# Side-chain replacements in a minibinder against a MarR family regulator

The target is a MarR family DNA-binding transcriptional regulator from Actinomycetes: MPATDSTGDLLMVLARTLRQRYGAALAEWDVTPGQSRALRTVVELDGARLSALAEQLHIAARSATEVVDALETRGLVERRPDPADRRATTVVPTPEGLRLRGLLDDARHAAAGELLAPLAAEDRAELDRILRLLVDAS

The starting design is a 68-residue minibinder: DEEIEKIIEELKEKYGINVYIYRMRSGRAAVYFSRKGKAAAYLIEKNSKDFLEKFKKVAKEAVKELLQ

A model of the two together, with the target as the first chain:
Amino acid sequence: MPATDSTGDLLMVLARTLRQRYGAALAEWDVTPGQSRALRTVVELDGARLSALAEQLHIAARSATEVVDALETRGLVERRPDPADRRATTVVPTPEGLRLRGLLDDARHAAAGELLAPLAAEDRAELDRILRLLVDAS
Amino acid sequence: DEEIEKIIEELKEKYGINVYIYRMRSGRAAVYFSRKGKAAAYLIEKNSKDFLEKFKKVAKEAVKELLQ
């Protein structure tokens, strides 16, 4: 009897489900997925110009400005003069932005845990091993 | 570091506090402490010879904040 779903189809279903659970968890903090991605990127780069953020996020410069404005209004990031060129502006996280980034990480870990909860411990460990192998090959 | 790992284990076992250390591209480290939907976050400079001492200090502060 033929399978109706390929491994790739199953991965797409799981990714979609995980994304939906993650989005629901973000709603508790009144954070959109775009804002969450932008905040994580600001923390990662720590002092990047808006152009660098736009490139990393794969969005237009205007969109990067809009999401940084939203984060700054909420006190999660702030603009600072670039040390190498004081006419230019960089974006850094605030202490509150760092705190929220951590809470969002917790939410992502919890959402993944809920999705994977039906698996026995040994199956979960084997899945993790296989996924790491594929991610590393990419 | 081995001593930092021991502290992280103690925080989890004793207080239910999860700890994440995140190296930033700038070379600083962001240290997150979380418990039951609350979090505290701190920045520590990379290659600080007193990183362990700074980590212990922020861990004490985080315990106070998260257990309130």

The binder lays three strands across the site. A target helix running through Leu98, Gly102, Leu103, Asp106 and His109 offers both nonpolar surface and hydrogen-bond partners. Nearby, target Val43 to Asp46 meets the binder's first strand and the loop that follows it.

Every structure and binding effect described here is a computational prediction, not a measurement. Each design makes replacements in the working design, the best binder sequence so far, and is compared with it.

## The strands facing the helix

Ala40→Val alters a third-strand residue that only grazes target Arg99. The predicted binding outlook is neutral. Valine finds no lasting contact, which probably explains the result, and it is not kept.

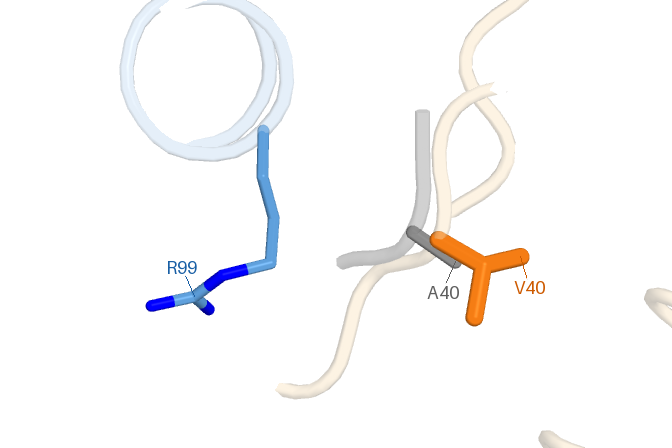
Ala40→Val near target Arg99, with the old side chain gray, the new one orange and target residues blue. Dashes in these pictures mark polar contacts in a single prediction; a bond that most other predictions lack is treated as absent in the text.

Tyr22→Phe and Tyr32→Gln come together. Tyr22 brushes target Arg101, while Tyr32 rests on target Leu98, Arg101 and Gly102. As long as both are included, the binder is expected to underperform the working design. No reliable bound arrangement emerges. Polar glutamine may cover Leu98 poorly, but the two effects cannot be separated.

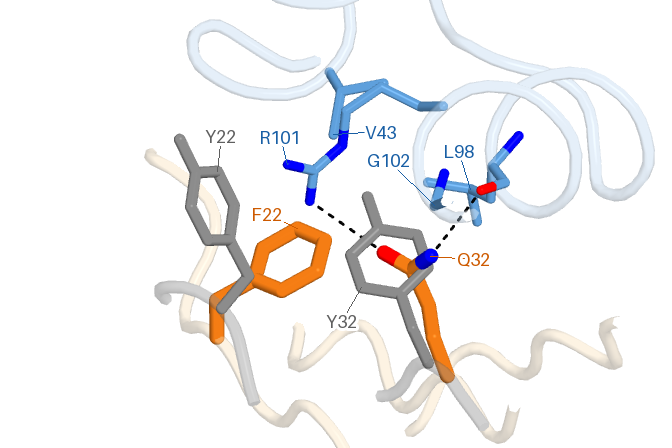
Tyr32→Gln and Tyr22→Phe with target Val43, Leu98, Arg101 and Gly102.

Ala39→Tyr enlarges a third-strand residue lying against target Leu103. It weakens predicted binding. The binder's placement becomes uncertain, plausibly because a space suited to a methyl group cannot hold an aromatic ring.

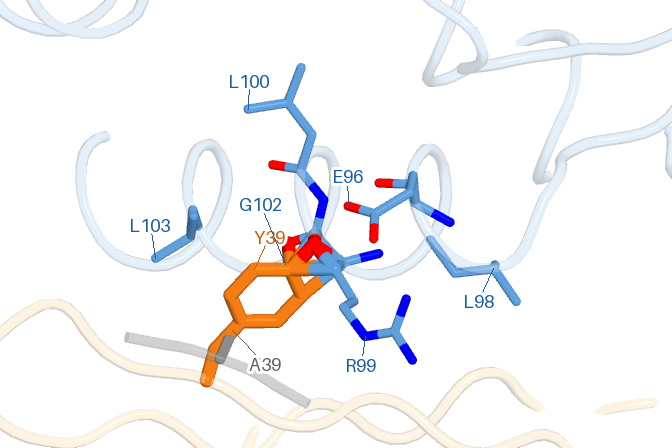
Ala39→Tyr among target residues including Arg99, Gly102 and Leu103.

Tyr22→Asp and Gly37→Trp change two light contacts, Tyr22 with target Arg101 and loop residue Gly37 with target Trp29 and Leu103. The computed outlook is strongly negative. With no dependable complex to inspect, the cause is open: aspartate generally suits strands poorly, and tryptophan may strain or crowd the loop.

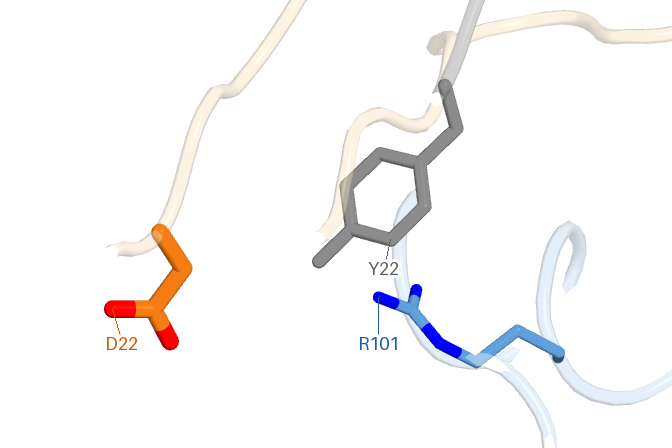
Tyr22→Asp beside target Arg101, with the variant laid onto the working design's pose.

Met24→Leu is paired with Ala40→Val. Met24 lies against target Val43 and Asp46, and Ala40 skims target Arg99. With this pair, the binder is predicted to fall behind the working design, and its position on the target is unresolved. Since Ala40→Val alone is neutral, leucine is the likelier cause, perhaps because its branched side chain fits less well than flexible methionine.

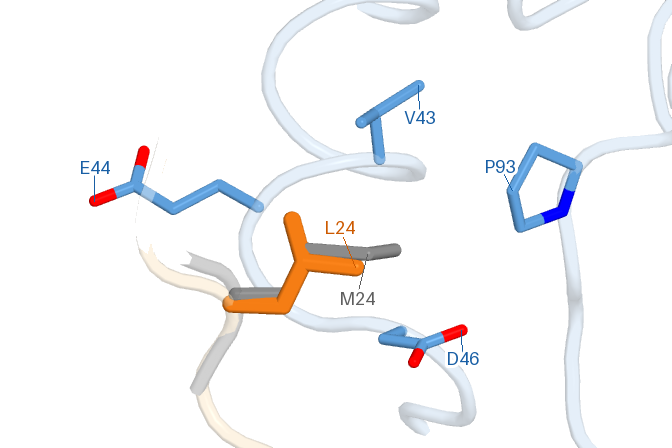
Met24→Leu with target Val43, Glu44, Asp46 and Pro93.

Ser34→Thr adds a methyl group to a second-strand residue that hydrogen-bonds to target Asp106. It greatly improves predicted binding. Threonine keeps the bond and also nestles against target Gly102, Leu103 and Asp106. Elsewhere, binder Tyr22 gains contact with target Asp105, while binder Tyr20 loses a hydrogen bond to target His109. The methyl probably fills space beside Gly102, which has no side chain, without sacrificing the hydroxyl. Thr34 enters the working design.

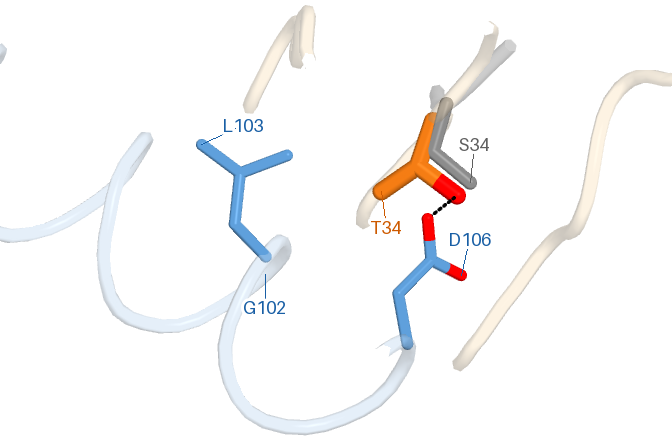
Ser34→Thr with target Gly102, Leu103 and Asp106.

## The contacts at two target aspartates

Ser26→Asn and Arg28→Ala change two partners of target Asp46. Ser26 touches it and forms a hydrogen bond, and Arg28 forms a salt bridge. The predicted outlook is strongly negative. The binder has no well-defined placement. Alanine cannot pair with the negative charge and asparagine may not reproduce serine's geometry, so either could contribute.

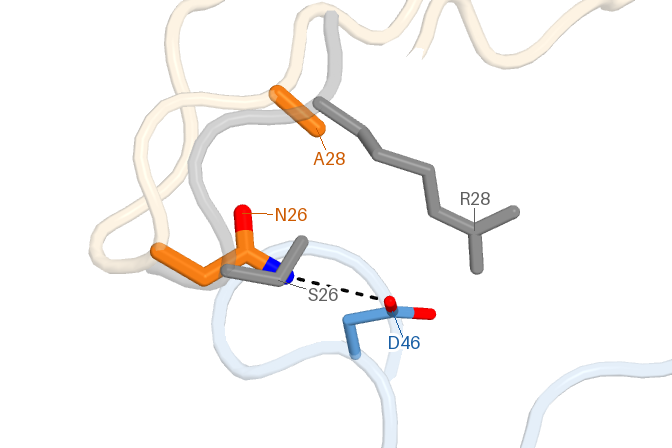
Ser26→Asn and Arg28→Ala around target Asp46.

Tyr20→Phe comes with Ala30→Gly. Tyr20 lies along target Asp105, Asp106 and His109 and hydrogen-bonds to Asp106, whereas Ala30 has no persistent contact. As long as both are present, predicted binding falls far below that of the working design. Phenylalanine still meets Asp106 and His109 but loses the hydrogen bond and the Asp105 contact, and binder Met24 leaves target Val43. The missing hydroxyl may matter, as may glycine's tendency to loosen a strand.

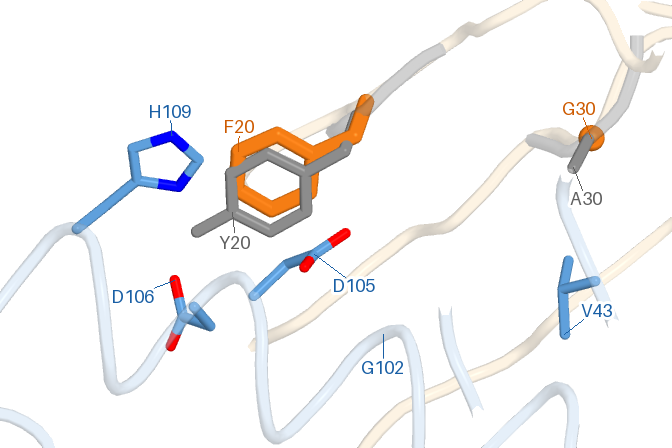
Tyr20→Phe and Ala30→Gly with target Val43, Gly102, Asp105, Asp106 and His109.

## The surface around target Leu98

Ala41→Glu changes a third-strand residue seated on target Leu98 and Arg99. It sharply weakens predicted binding, leaving no trustworthy bound structure. Although Arg99 offers an opposite charge, pressing a larger, charged group against leucine probably costs more than any pairing returns.

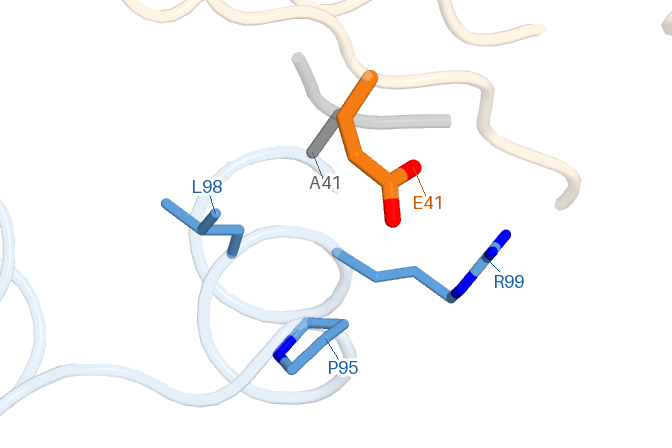
Ala41→Glu with target Pro95, Leu98 and Arg99.

Val31→Ile and Tyr32→Val alter neighbors on the second strand. Val31 has no regular target contact, and Tyr32 covers target Leu98, Arg101 and Gly102. The computed outlook is strongly positive. Ile31 stays off the target and Val32 touches only Leu98, but other contacts shift. Binder Tyr20 gains target Gly102 and a hydrogen bond to the Asp106 backbone, while binder Tyr22 trades packing against target Asp105 for Val43.

A compact, strand-favoring valine may let the sheet settle closer, and isoleucine may improve the binder's internal packing. Neither is tested alone, and both join Thr34 in the working design.

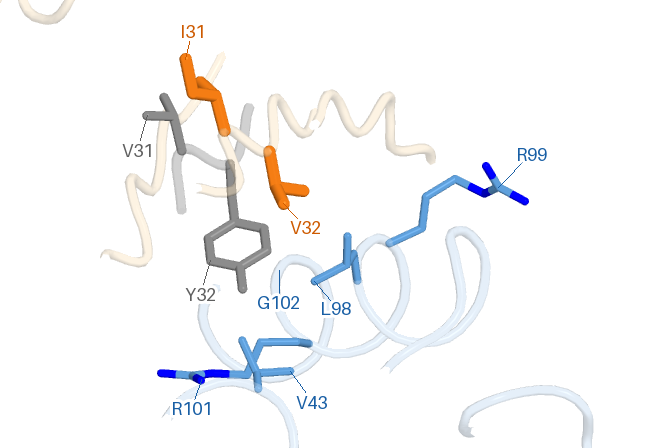
Tyr32→Val and Val31→Ile with target Val43, Leu98, Arg99, Arg101 and Gly102.

## The flanks of the interface

Asn18→Thr replaces a first-strand residue that hydrogen-bonds to target Asp106. With it, the binder is expected to track the working design closely. Threonine makes only glancing contact with Asp106, suggesting that this bond adds little. Asn18 stays.

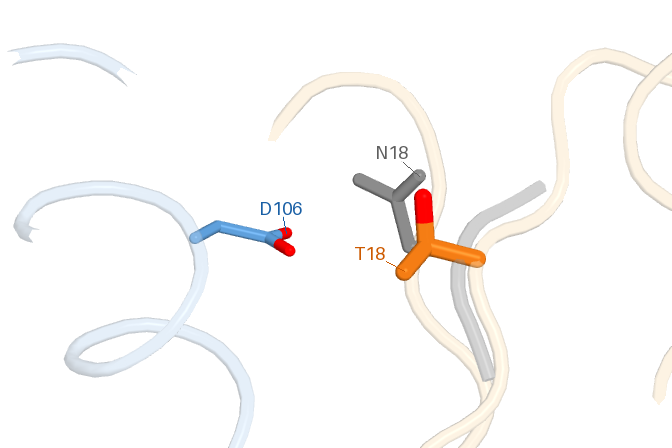
Asn18→Thr beside target Asp106.

Met24→Glu accompanies Ser26→Asn. Met24 now contacts target Val43, Asp46 and Pro93, and Ser26 hydrogen-bonds to Asp46. The pair greatly weakens modelled binding. Glu24 brings a negative charge close to Asp46, which Asn26 scarcely reaches. Binder Arg25 loses its backbone hydrogen bond with target Glu44 and its contact with target Leu45, and binder Leu43 leaves target Leu98. Charge repulsion and the lost serine bond plausibly combine to dislodge this flank.

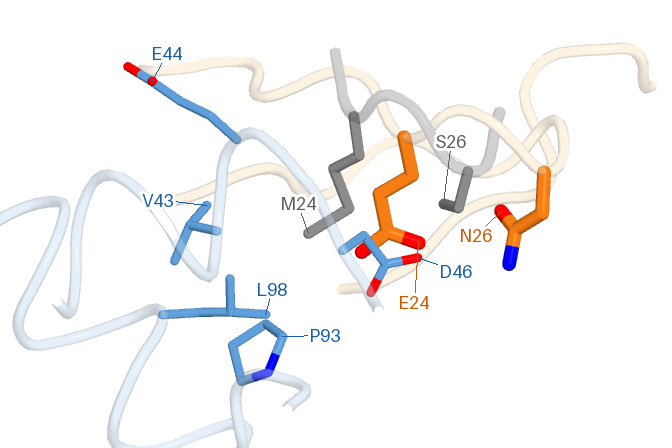
Met24→Glu and Ser26→Asn with target Val43, Glu44, Asp46, Pro93 and Leu98.

Leu43→Arg changes a third-strand residue resting on target Leu98. The predicted outlook is neutral. Arginine retains that contact and adds a salt bridge to target Asp46 and a hydrogen bond to the backbone of target Pro93. The cost of immobilizing a long, charged side chain and stripping away its water may cancel these gains. The working design keeps Leu43.

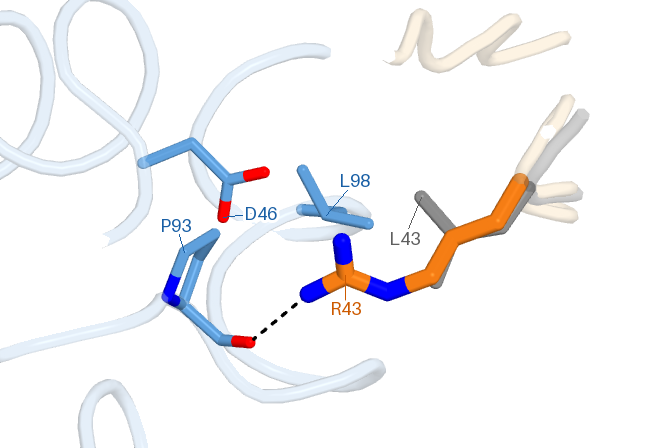
Leu43→Arg with target Asp46, Pro93 and Leu98.

Tyr20→Gln is combined with Gly37→Leu. Tyr20 here spans target Gly102, Asp105, Asp106 and His109, hydrogen-bonding to the last two, while Gly37 brushes target Trp29 and Leu103. As long as both replacements are included, the binder is predicted to trail the working design by a wide margin. Its docking is too uncertain to assign contacts. Loss of the broad ring is a plausible cause, but so is loss of the loop glycine.

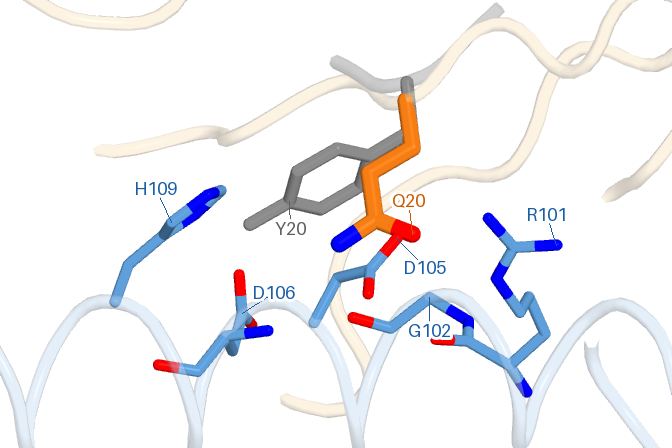
Tyr20→Gln laid onto the working design's pose, with target Arg101, Gly102, Asp105, Asp106 and His109.

Asn18→Tyr and Lys38→Val replace, respectively, a hydrogen-bond partner of target Asp106 and a residue grazing target Leu103. They have essentially no effect on predicted binding and are not kept. Each new side chain touches the same neighbor only lightly, consistent with peripheral positions. Added contacts of binder Tyr22 with target Asp105 and binder Val32 with target Gly102 bring no evident benefit.

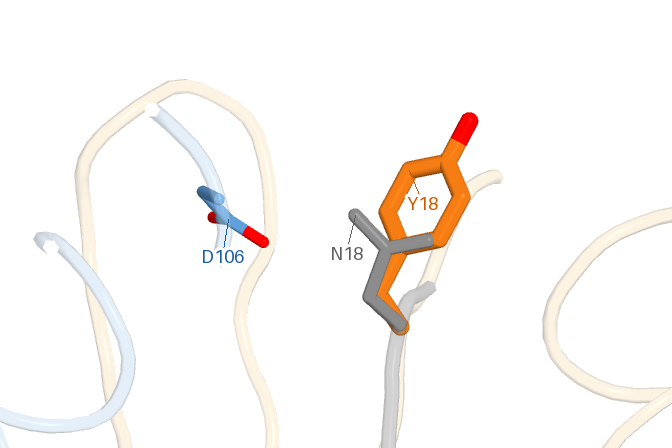
Asn18→Tyr beside target Asp106.

Asn18→Leu changes the same partner of target Asp106, this time with Arg35→Lys at a position lacking stable target contact. The computed outlook is neutral. Leucine only skims Asp106 and lysine stays off the target, again suggesting that the Asn18 bond is dispensable. Neither replacement is carried forward.

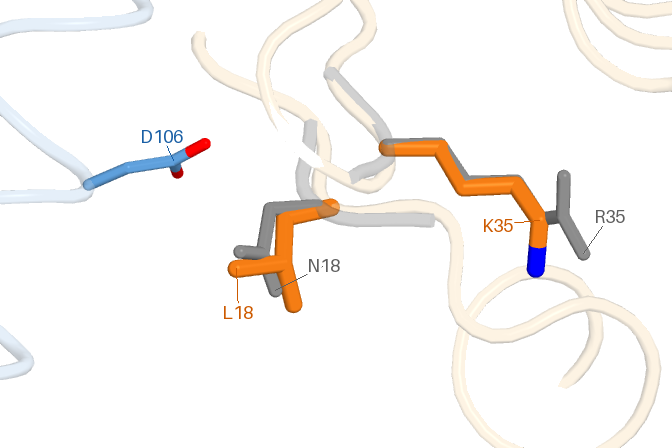
Asn18→Leu and Arg35→Lys with target Asp106.

## The whole interface

The best design carries Val31→Ile, Tyr32→Val and Ser34→Thr, and is predicted to bind far better than the start, through a confidently modelled interface: DEEIEKIIEELKEKYGINVYIYRMRSGRAAIVFTRKGKAAAYLIEKNSKDFLEKFKKVAKEAVKELLQ

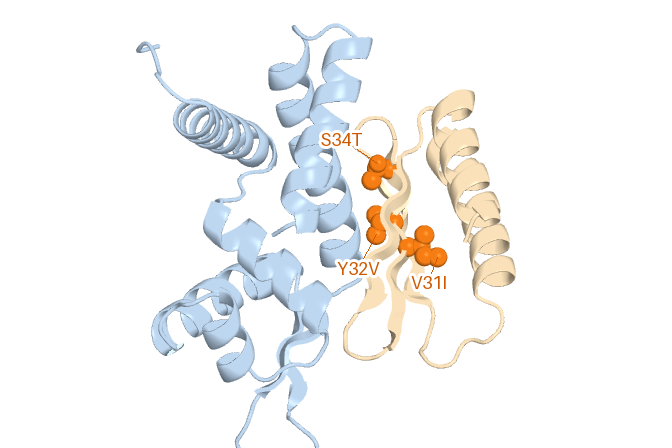
The final complex, with the target pale blue, the binder pale orange and side chains that differ from the start as orange spheres.

Against target Leu98, Gly102 and Leu103, the predictions favor a compact, largely nonpolar binder face. Ala30, Val32, Ala41 and Leu43 surround Leu98, Ala39 meets Leu103, and Thr34 combines close packing with a hydrogen bond to target Asp106. The case for Val32 rests on its pairing with Ile31.

On one flank, the predictions favor binder Tyr20, whose ring and hydrogen bonds engage target Asp106 and His109, beside binder Tyr22, which reaches target Val43, Arg101 and Asp105. On the other, they favor flexible, nonpolar Met24 against target Val43 and Pro93, the Arg25 backbone bonded to target Glu44, and a small hydrogen-bond donor and a positive charge, Ser26 and Arg28, at target Asp46.

Binder positions 18, 35, 38, 40 and 43 tolerate the replacements tried, without predicted gain. The predictions disfavor a bulky ring at binder position 39 and an acidic side chain at 41. On the less direct evidence of paired replacements, they also disfavor negative charge near target Asp46, removal of its partners, and replacement of binder Tyr20, Tyr22 or Gly37.